Substitutions in a minibinder against a Kurthia ImmA/IrrE family metallo-endopeptidase

The starting design is a 63-residue minibinder that lays two helices and their connecting loop against an ImmA/IrrE family metallo-endopeptidase from Kurthia.

Target sequence: MEFTLNKKEEIIREIYNLAEVSQPSYKNDLHISKILDIEVVFLPFKMKVISGNGIIYMNIDVQKEHFREIFAHELCHALWHEGNQTLLKPLWKEYQEWTAETFAAHYCIPTFMLLNFDFDSYATKEHLYFDIAEKFTVSKNFAKKRIDDFLFQLEWRNKNIFDFVSSESYLNSNT

Starting design: MNLEDFEDPESRRLLFKFADYFIDEKGEISGLSLPDEKDLDIIDEAFEKAMKAVEIYLKLKKQ

Folding the sequences together gives this model.
Amino acid sequence: MEFTLNKKEEIIREIYNLAEVSQPSYKNDLHISKILDIEVVFLPFKMKVISGNGIIYMNIDVQKEHFREIFAHELCHALWHEGNQTLLKPLWKEYQEWTAETFAAHYCIPTFMLLNFDFDSYATKEHLYFDIAEKFTVSKNFAKKRIDDFLFQLEWRNKNIFDFVSSESYLNSNT
Amino acid sequence: MNLEDFEDPESRRLLFKFADYFIDEKGEISGLSLPDEKDLDIIDEAFEKAMKAVEIYLKLKKQ
Repeated sequence: MEFTLNKKEEIIREIYNLAEVSQPSYKNDLHISKILDIEVVFLPFKMKVISGNGIIYMNIDVQKEHFREIFAHELCHALWHEGNQTLLKPLWKEYQEWTAETFAAHYCIPTFMLLNFDFDSYATKEHLYFDIAEKFTVSKNFAKKRIDDFLFQLEWRNKNIFDFVSSESYLNSNT
Repeated sequence: MNLEDFEDPESRRLLFKFADYFIDEKGEISGLSLPDEKDLDIIDEAFEKAMKAVEIYLKLKKQ
């Protein structure tokens, strides 16, 4: 099965390669932040975390299995989410929030690492989700959502529905 | 085709996944950054294509 990484997936691979990280972990997340010139500040209380301008704010009490998920979400804000969002249409604003959640999922469990994974070796999907959660140090629910999304992505890439929709005649018939 | 047709959570997630595909296929923007004025037509077109793709996908799945 051939698989071409999309732009977000390529960016994530480049981040891991630049930092020379082969195994995702919270320790390597902090290393990655240094390579990207992003400062990580730990705060002692349950403050509302506001990341931006090259700074990530993390709660000092964050649980191990949630550290990477929260870090990745804030990294997206620190890297790309500056500017005036009040000018965005409601749909695009909702899409942007979806992209931030998607970036976090892909950063924590990168597609380029999943492509080498033997999904058929697992007796059940529950065993797969558990192993992925442990291997990539994320919660089981986070792993489930990421894996289900990856399997869906594989499914629809093989159906050619986008070629049909991308036709100019199809688009014109709906204006 | 109206955004109202995609208000349920499953349809909304499919809409975003397919729109992301068409935005990425264009190659000019990543969907991660805040768009500027020149990107709005690309985004609108991507969502139009995504709405059609969701309709087609759900019809095929139903079969």

The binder's first helix spans two aromatic patches on the target, one around Trp92, Tyr95 and Trp98, the other around Phe152, Trp156 and Phe162. The loop runs past target Trp80 and Gln96, and the second helix reaches both patches. All structures and binding effects described here are computed predictions, not measurements. Substitutions are always in the binder, and each variant is built on the best design so far, called the template.

The first variant combines Arg13Asn and Ile43Leu. Arg13 has no stable partner, while Ile43 rests on target Trp92. With both in place, predicted binding is stronger than for the starting design. Asn13 hydrogen bonds to target Trp98, and Leu43 keeps the Trp92 contact. The short amide may suit the spot better than a long, mobile arginine, though either substitution could be responsible. Both enter the template.

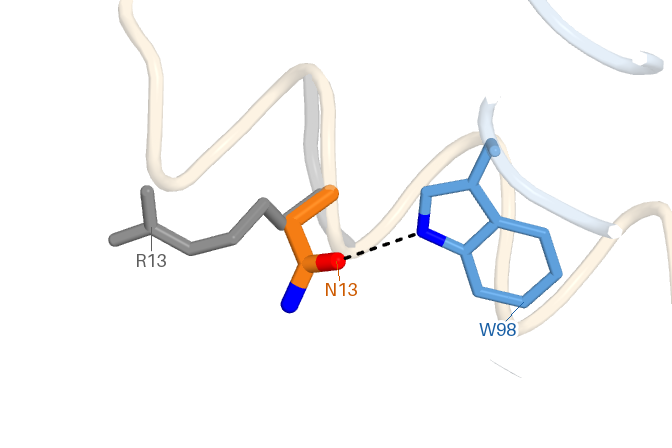
Arg13Asn beside target Trp98, with the old side chain gray, the new one orange and target residues blue. Here and below, any dashes link polar atoms that lie close in one sampled model; the text goes by what most predictions agree on, which may be fewer bonds.

Leu40Asn and Ala53Val alter the second helix, where Leu40 grazes target Trp92 and Ala53 meets target Val165. Judged against the template, the pair confers no appreciable change in predicted binding. Asn40 hydrogen bonds to Trp92 and Val53 stays on Val165, but binder Tyr21, Phe22 and Ile56 each lose an aromatic partner. Gains and losses may cancel, and the template stays.

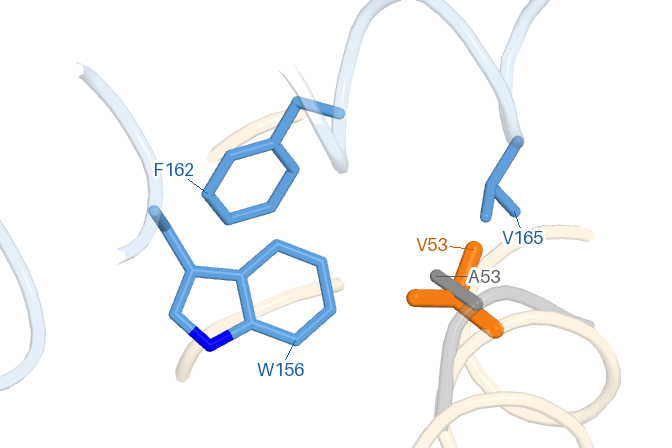
Ala53Val with target Trp156, Phe162 and Val165.

Lys17Gln is paired with Phe47Leu. Lys17 lies on target Trp98 and Phe152 and forms a salt bridge with Asp149, while Phe47 covers target Leu91, Trp92 and Tyr95. Computationally, this binder compares favorably with the template. Gln17 keeps the packing and hydrogen bonds to target Asp149 and Gln153, and binder Asn13 now reaches Asp149 too. Leu47 touches only Leu91. A network of amides plausibly makes up for the salt bridge, although the smaller leucine may also help. Both are carried forward.

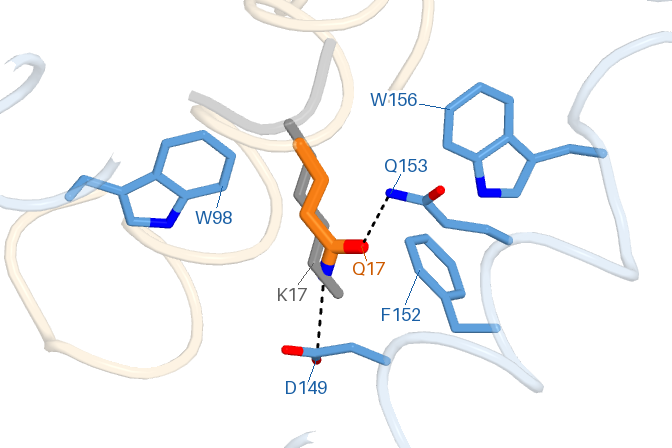
Lys17Gln with target Trp98, Asp149, Phe152, Gln153 and Trp156.

Asn13Arg, Phe16Met and Phe22Tyr all fall in the first helix. Asn13 bonds to target Trp98 and Asp149, Phe16 sits among target Leu91, Glu94, Tyr95 and Trp98, and Phe22 touches target Val165. In this variant, the predicted association is far weaker than in the template. No reliable bound arrangement emerges, so there are no new contacts to read. The starting design docks with Arg13, which casts more suspicion on the two phenylalanine replacements.

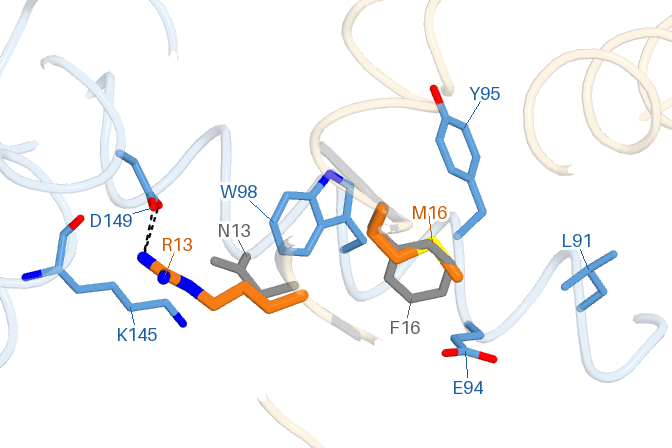
Phe16Met and Asn13Arg with target Leu91, Glu94, Tyr95, Trp98, Lys145 and Asp149.

Phe16Ala removes that same ring at position 16, and Ser33Lys changes a loop residue whose backbone bonds to target Gln96. If we introduce both, the prediction is much looser binding. The binder shifts, Ala16 retains only target Trp98, and Lys33 lies against target Trp80. Binder Asn13 and Gln17 lose Trp98. A methyl group cannot fill the space of a phenyl ring, so Phe16 probably anchors this helix, though the lysine may share the blame.

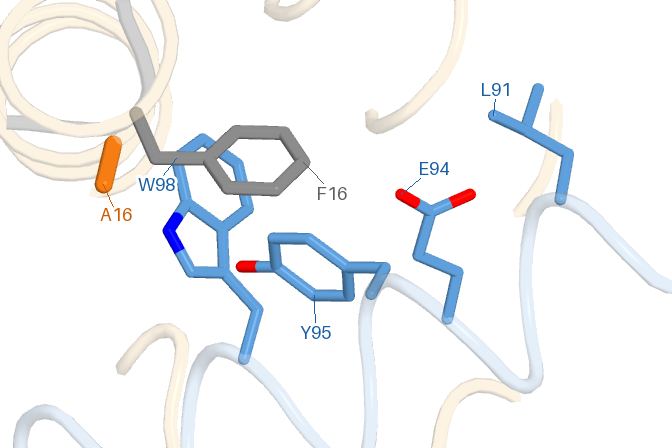
Phe16Ala with target Leu91, Glu94, Tyr95 and Trp98.

Asp20Tyr and Tyr21Ser change neighboring residues. Asp20 forms a salt bridge with target Lys8, bonds to Tyr95 and touches Trp98, while Tyr21 leans on target Trp156 and Arg157. With these in place, predicted binding is weaker than for the template. Tyr20 packs against target Lys8 and Trp98 and bonds to the Lys8 backbone, and Ser21 touches target Trp156 and Phe162. Losing the charge pair, the broad ring at 21, or both is the likely cost.

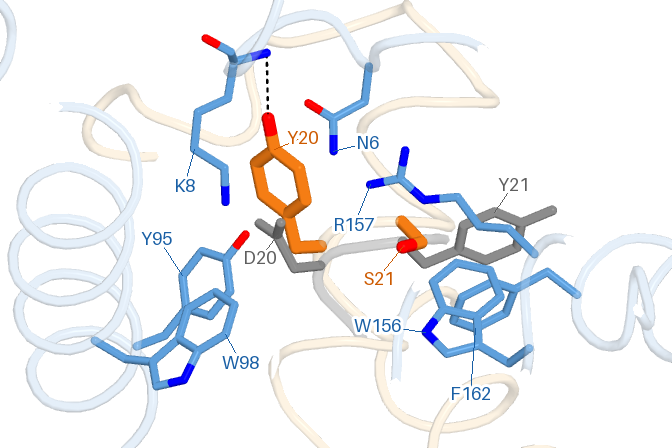
Asp20Tyr and Tyr21Ser with target Asn6, Lys8, Tyr95, Trp98, Trp156, Arg157 and Phe162.

Glu25Lys comes with Leu32Glu. Glu25 has no regular partner, whereas Leu32 nestles against target Lys8, Trp80 and Phe103 and bonds through its backbone to His81. Judged against the template, the pair leaves predicted binding about the same. Lys25 finds no partner either, and Glu32 only brushes target Trp80 and Glu82. The contacts do not explain why losing the leucine's packing costs so little. The template is kept.

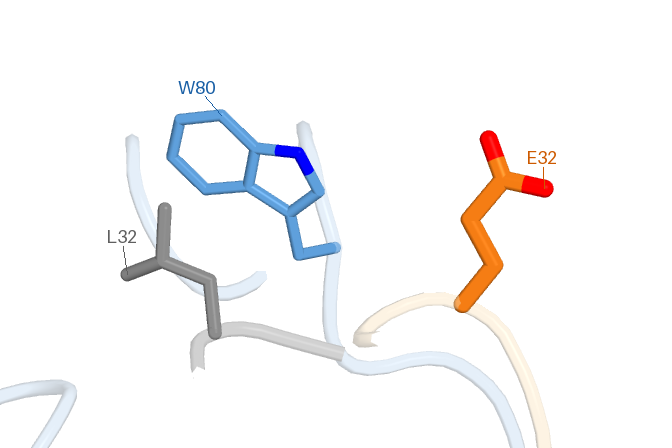
Leu32Glu near target Trp80, with the old binder laid onto the new pose.

Gly31Leu, Pro35Ser and Leu43Met are tested together. The Gly31 backbone bonds to target Thr99, Pro35 rests on target Leu88, Trp92 and Gln96, and Leu43 on target Trp92 and Tyr95. Computationally, this binder compares unfavorably with the template. Leu31 gives up the Thr99 bond and packs on target Lys8, Ile11 and Trp80, while binder Leu32 loses contacts. Ser35 makes no lasting contact, and Met43 keeps the leucine's partners. Glycine permits unusual backbone angles and proline restricts them, so replacing both may upset the loop's shape.

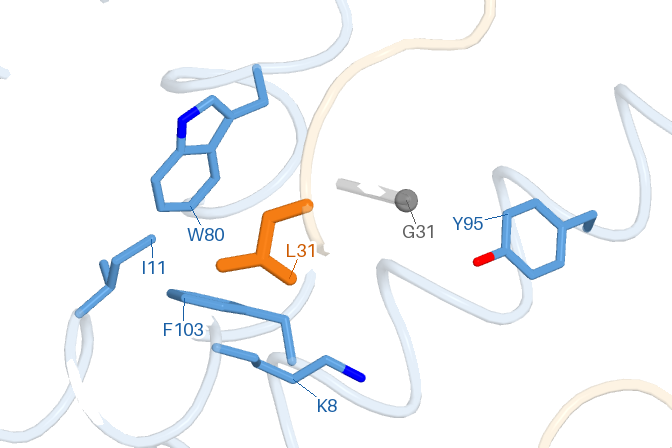
Gly31Leu with target Lys8, Ile11, Trp80, Tyr95 and Phe103.

Glu25Lys returns with Ser33Asp and Leu34Tyr. Glu25 is unpaired, the Ser33 backbone bonds to target Gln96, and Leu34 touches target His81, Gly83, Gln85 and Gln96. In this variant, the predicted association is stronger than in the template. Lys25 now forms a salt bridge with target Asp163, and Asp33 preserves the backbone bond. Tyr34 lies on target Gly83, Asn84 and Leu88 and bonds to the Asn84 backbone. A ring with a polar tip seems suited to this exposed target loop. Lys25 made no bridge earlier, so its share is uncertain. All three join the template.

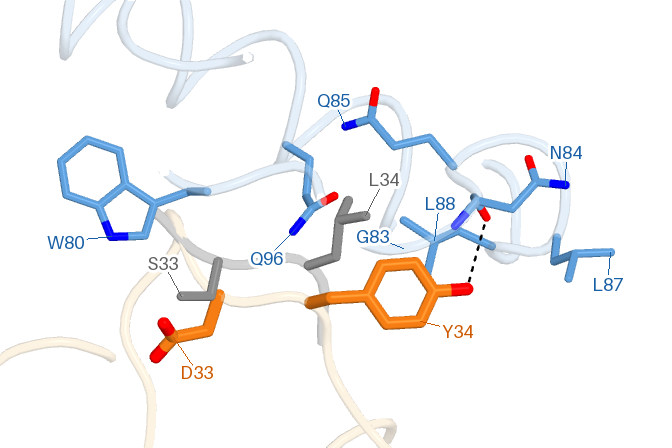
Leu34Tyr and Ser33Asp with target Trp80, Gly83, Asn84, Gln85, Leu87, Leu88 and Gln96.

Ala53Leu and Tyr57Arg face the second aromatic patch. Ala53 now touches target Phe162, and Tyr57 packs against target Phe152 and hydrogen bonds to Glu155. If we introduce both, the prediction is looser binding. Leu53 spreads over target Ile161, Phe162 and Val165, while Arg57 turns to target Phe164 and a salt bridge with Glu168. Binder Phe18 loses target Phe152 and Phe162, suggesting that the new contacts come at the expense of better ones.

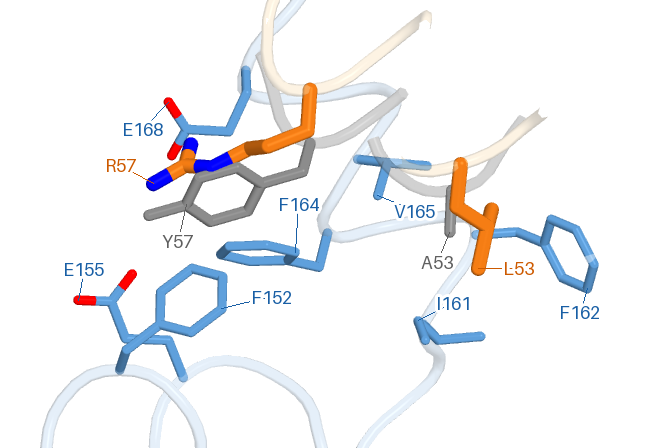
Tyr57Arg and Ala53Leu with target Phe152, Glu155, Ile161, Phe162, Phe164, Val165 and Glu168.

Phe22Leu, Glu28Arg and Asp39Ile affect residues with little hold on the target: in this template Phe22 and Glu28 have no consistent partner, and Asp39 only skims target Trp92. With the three in place, predicted binding is far weaker than for the template. No trustworthy docking is found, and the old contacts offer no explanation. Phe22 might support the binder's own fold, since the variant containing Phe22Tyr also fails to dock reliably.

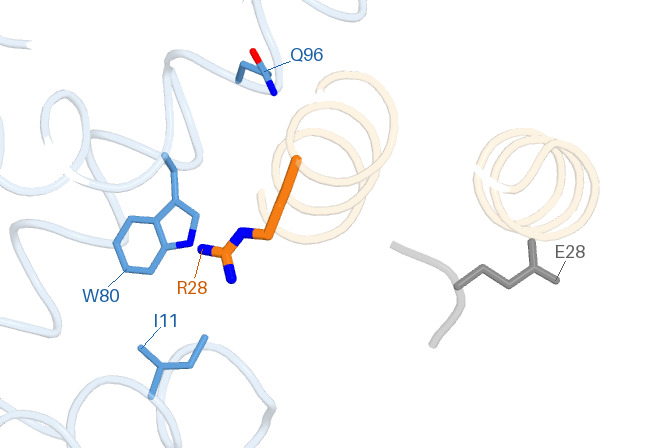
Glu28Arg near target Ile11, Trp80 and Gln96, with the variant laid onto the earlier design's pose.

Glu28Arg and Asp39Ile are next combined with Lys52Val, at another position without a stable partner. Judged against the template, the set confers diminished predicted binding. Val52 reaches target Val165 and Tyr170, Arg28 grazes target Lys7, and Ile39 has no steady contact. Binder Gly31, Asp33 and Tyr34 all lose hydrogen bonds, which may outweigh the added packing. This variant keeps Phe22 and still docks, further implicating Phe22Leu in the previous result.

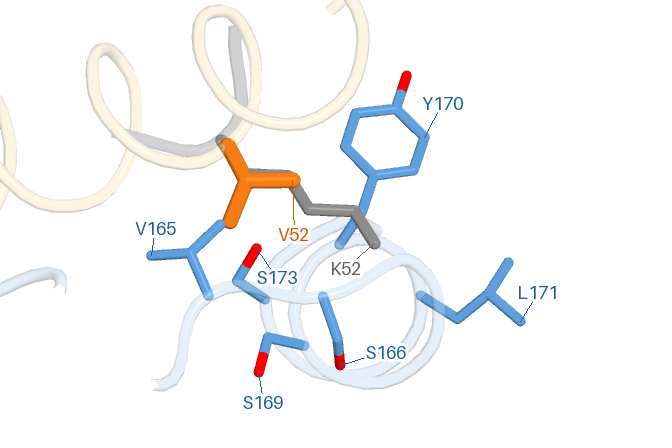
Lys52Val with target Val165, Ser166, Ser169, Tyr170, Leu171 and Ser173.

Ile23Val and Met51Lys accompany Ala53Leu. Ile23 packs against target Tyr95, Met51 has no regular partner, and Ala53 touches target Phe162. Computationally, this binder compares unfavorably with the template. Val23 scarcely reaches Tyr95, Lys51 stays unpaired, and Leu53 again covers target Ile161, Phe162 and Val165. Thinner packing on Tyr95 is one possible cause, and the bulk of Leu53 another.

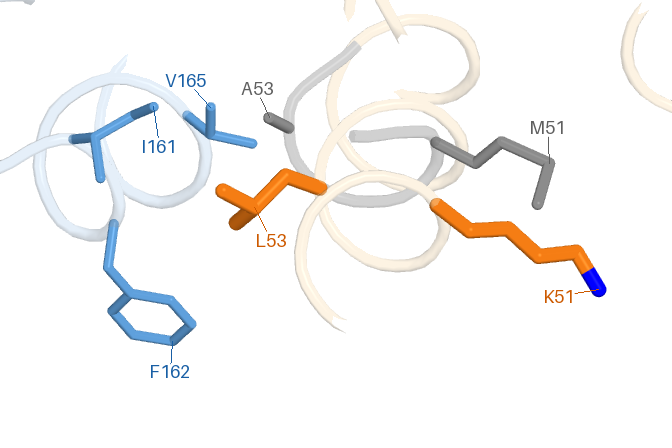
Ala53Leu and Met51Lys with target Ile161, Phe162 and Val165.

Glu28Arg and Ala53Leu are then tried as a pair, replacing the unpaired glutamate and the alanine on target Phe162. In this variant, the predicted association is weaker than in the template. Neither new side chain holds a contact, and binder Tyr34 loses its bond to target Asn84. Leucine at 53 accompanies a decline whether or not it touches the target, hinting that the site prefers something smaller, though it is never tested alone.

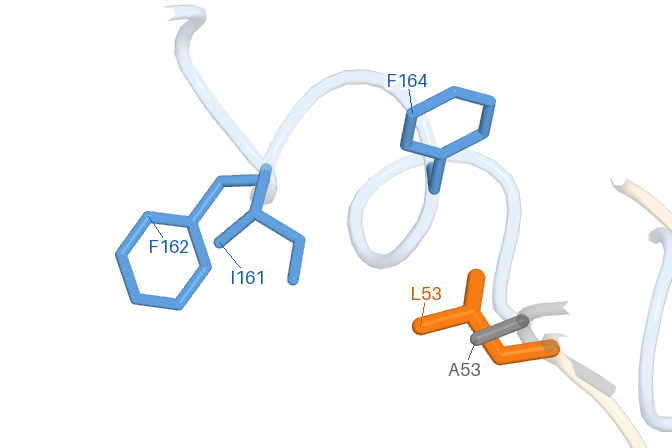
Ala53Leu with target Ile161, Phe162 and Phe164.

Glu28Arg, Leu40Ala and Tyr57Arg form another variant. Glu28 is free, the Leu40 backbone bonds to target Trp92, and Tyr57 holds target Phe152 and Glu155. If we introduce all three, the prediction is looser binding. The binder moves: Arg57 reaches target Val165 and Tyr170, Ala40 loses contact, and Arg28 just brushes target Lys7. Binder Gln17 parts from target Asp149 and Phe152, so Tyr57 may help keep the first helix seated.

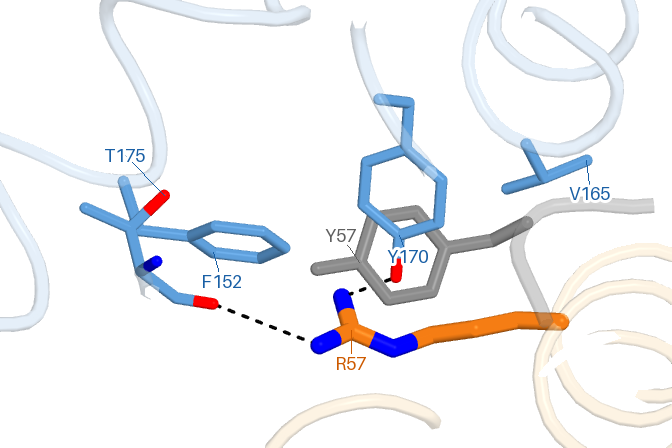
Tyr57Arg with target Phe152, Val165, Tyr170 and Thr175, with the old binder laid onto the new pose.

Asp39Ile is paired with Tyr57Arg, changing the residue that skims target Trp92 and the ring on target Phe152 and Glu155. With both in place, predicted binding is weaker than for the template. Ile39 finds no partner, and Arg57 lies on target Phe164 and Val165. In each variant carrying it, this arginine abandons both of the tyrosine's partners, which probably contributes to the decline.

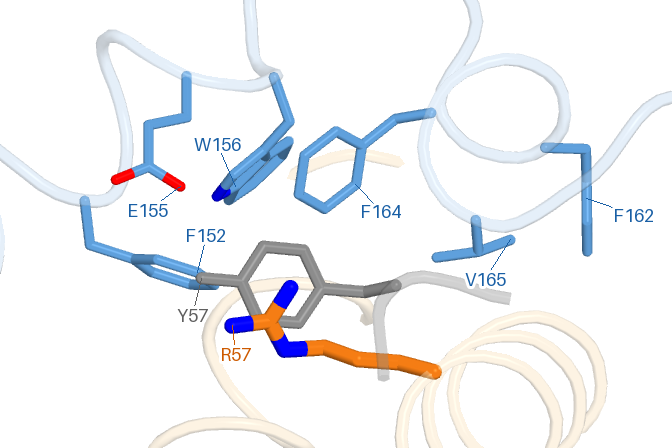
Tyr57Arg with target Phe152, Glu155, Trp156, Phe162, Phe164 and Val165.

Asp24Leu, Lys25Arg and Tyr57His replace three polar contacts. Asp24 touches target Asn6 and bonds to the Lys7 backbone, Lys25 pairs with target Asp163, and Tyr57 bonds to target Glu155 while lying on Phe152. Judged against the template, the set confers greatly diminished predicted binding. Leu24 keeps only Asn6, Arg25 is unpaired, and His57 keeps only Phe152. The combined loss of these polar links is a likely cause, with no single one isolated.

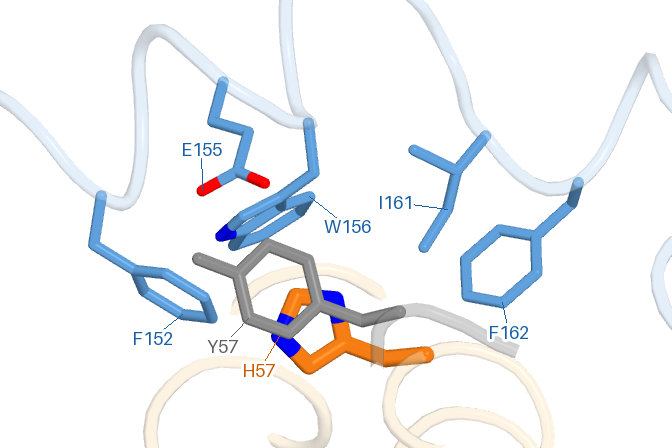
Tyr57His with target Phe152, Glu155, Trp156, Ile161 and Phe162.

The best design overall carries Arg13Asn, Lys17Gln, Glu25Lys, Ser33Asp, Leu34Tyr, Ile43Leu and Phe47Leu. It is predicted to bind far better than the starting design, with a confidently modelled interface.

Final design: MNLEDFEDPESRNLLFQFADYFIDKKGEISGLDYPDEKDLDILDEALEKAMKAVEIYLKLKKQ

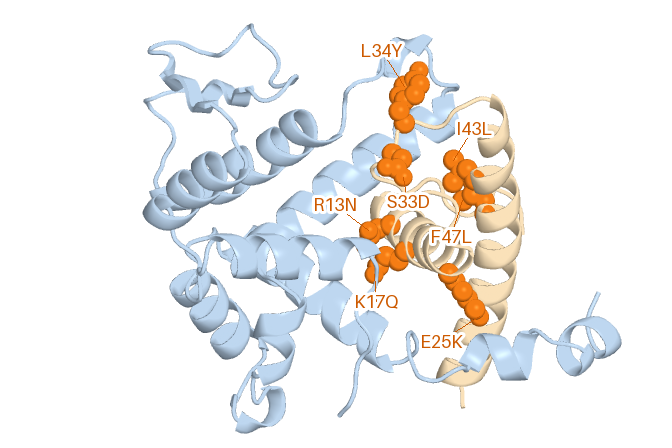
The whole final complex, with the target pale blue, the binder pale orange and side chains that differ from the start as orange spheres.

The predictions favor a binder that covers both aromatic patches and surrounds them with well-placed polar groups, although every substitution was tested in combination. On the first patch, they favor Phe16 against target Tyr95 and Trp98, with aliphatic side chains at binder positions 23, 43 and 47. On the second, they favor rings at 18, 21 and 57, especially a tyrosine at 57 that spans target Phe152 and Glu155, and a small residue at 53. The preferred polar groups are amides at 13 and 17 toward target Asp149, aspartates at 20 and 24 toward target Lys8 and Lys7, and perhaps lysine at 25 toward target Asp163. In the loop, they favor Gly31, Pro35 and Tyr34, with the backbone bonds to target Gln96 and Thr99 intact.

The predictions argue against replacing Phe16 or Phe22, and against arginine at 28, isoleucine at 39, leucine at 53, or arginine or histidine at 57. Variants that reach toward target Phe164 and Tyr170 while giving up established contacts are consistently predicted to bind less well.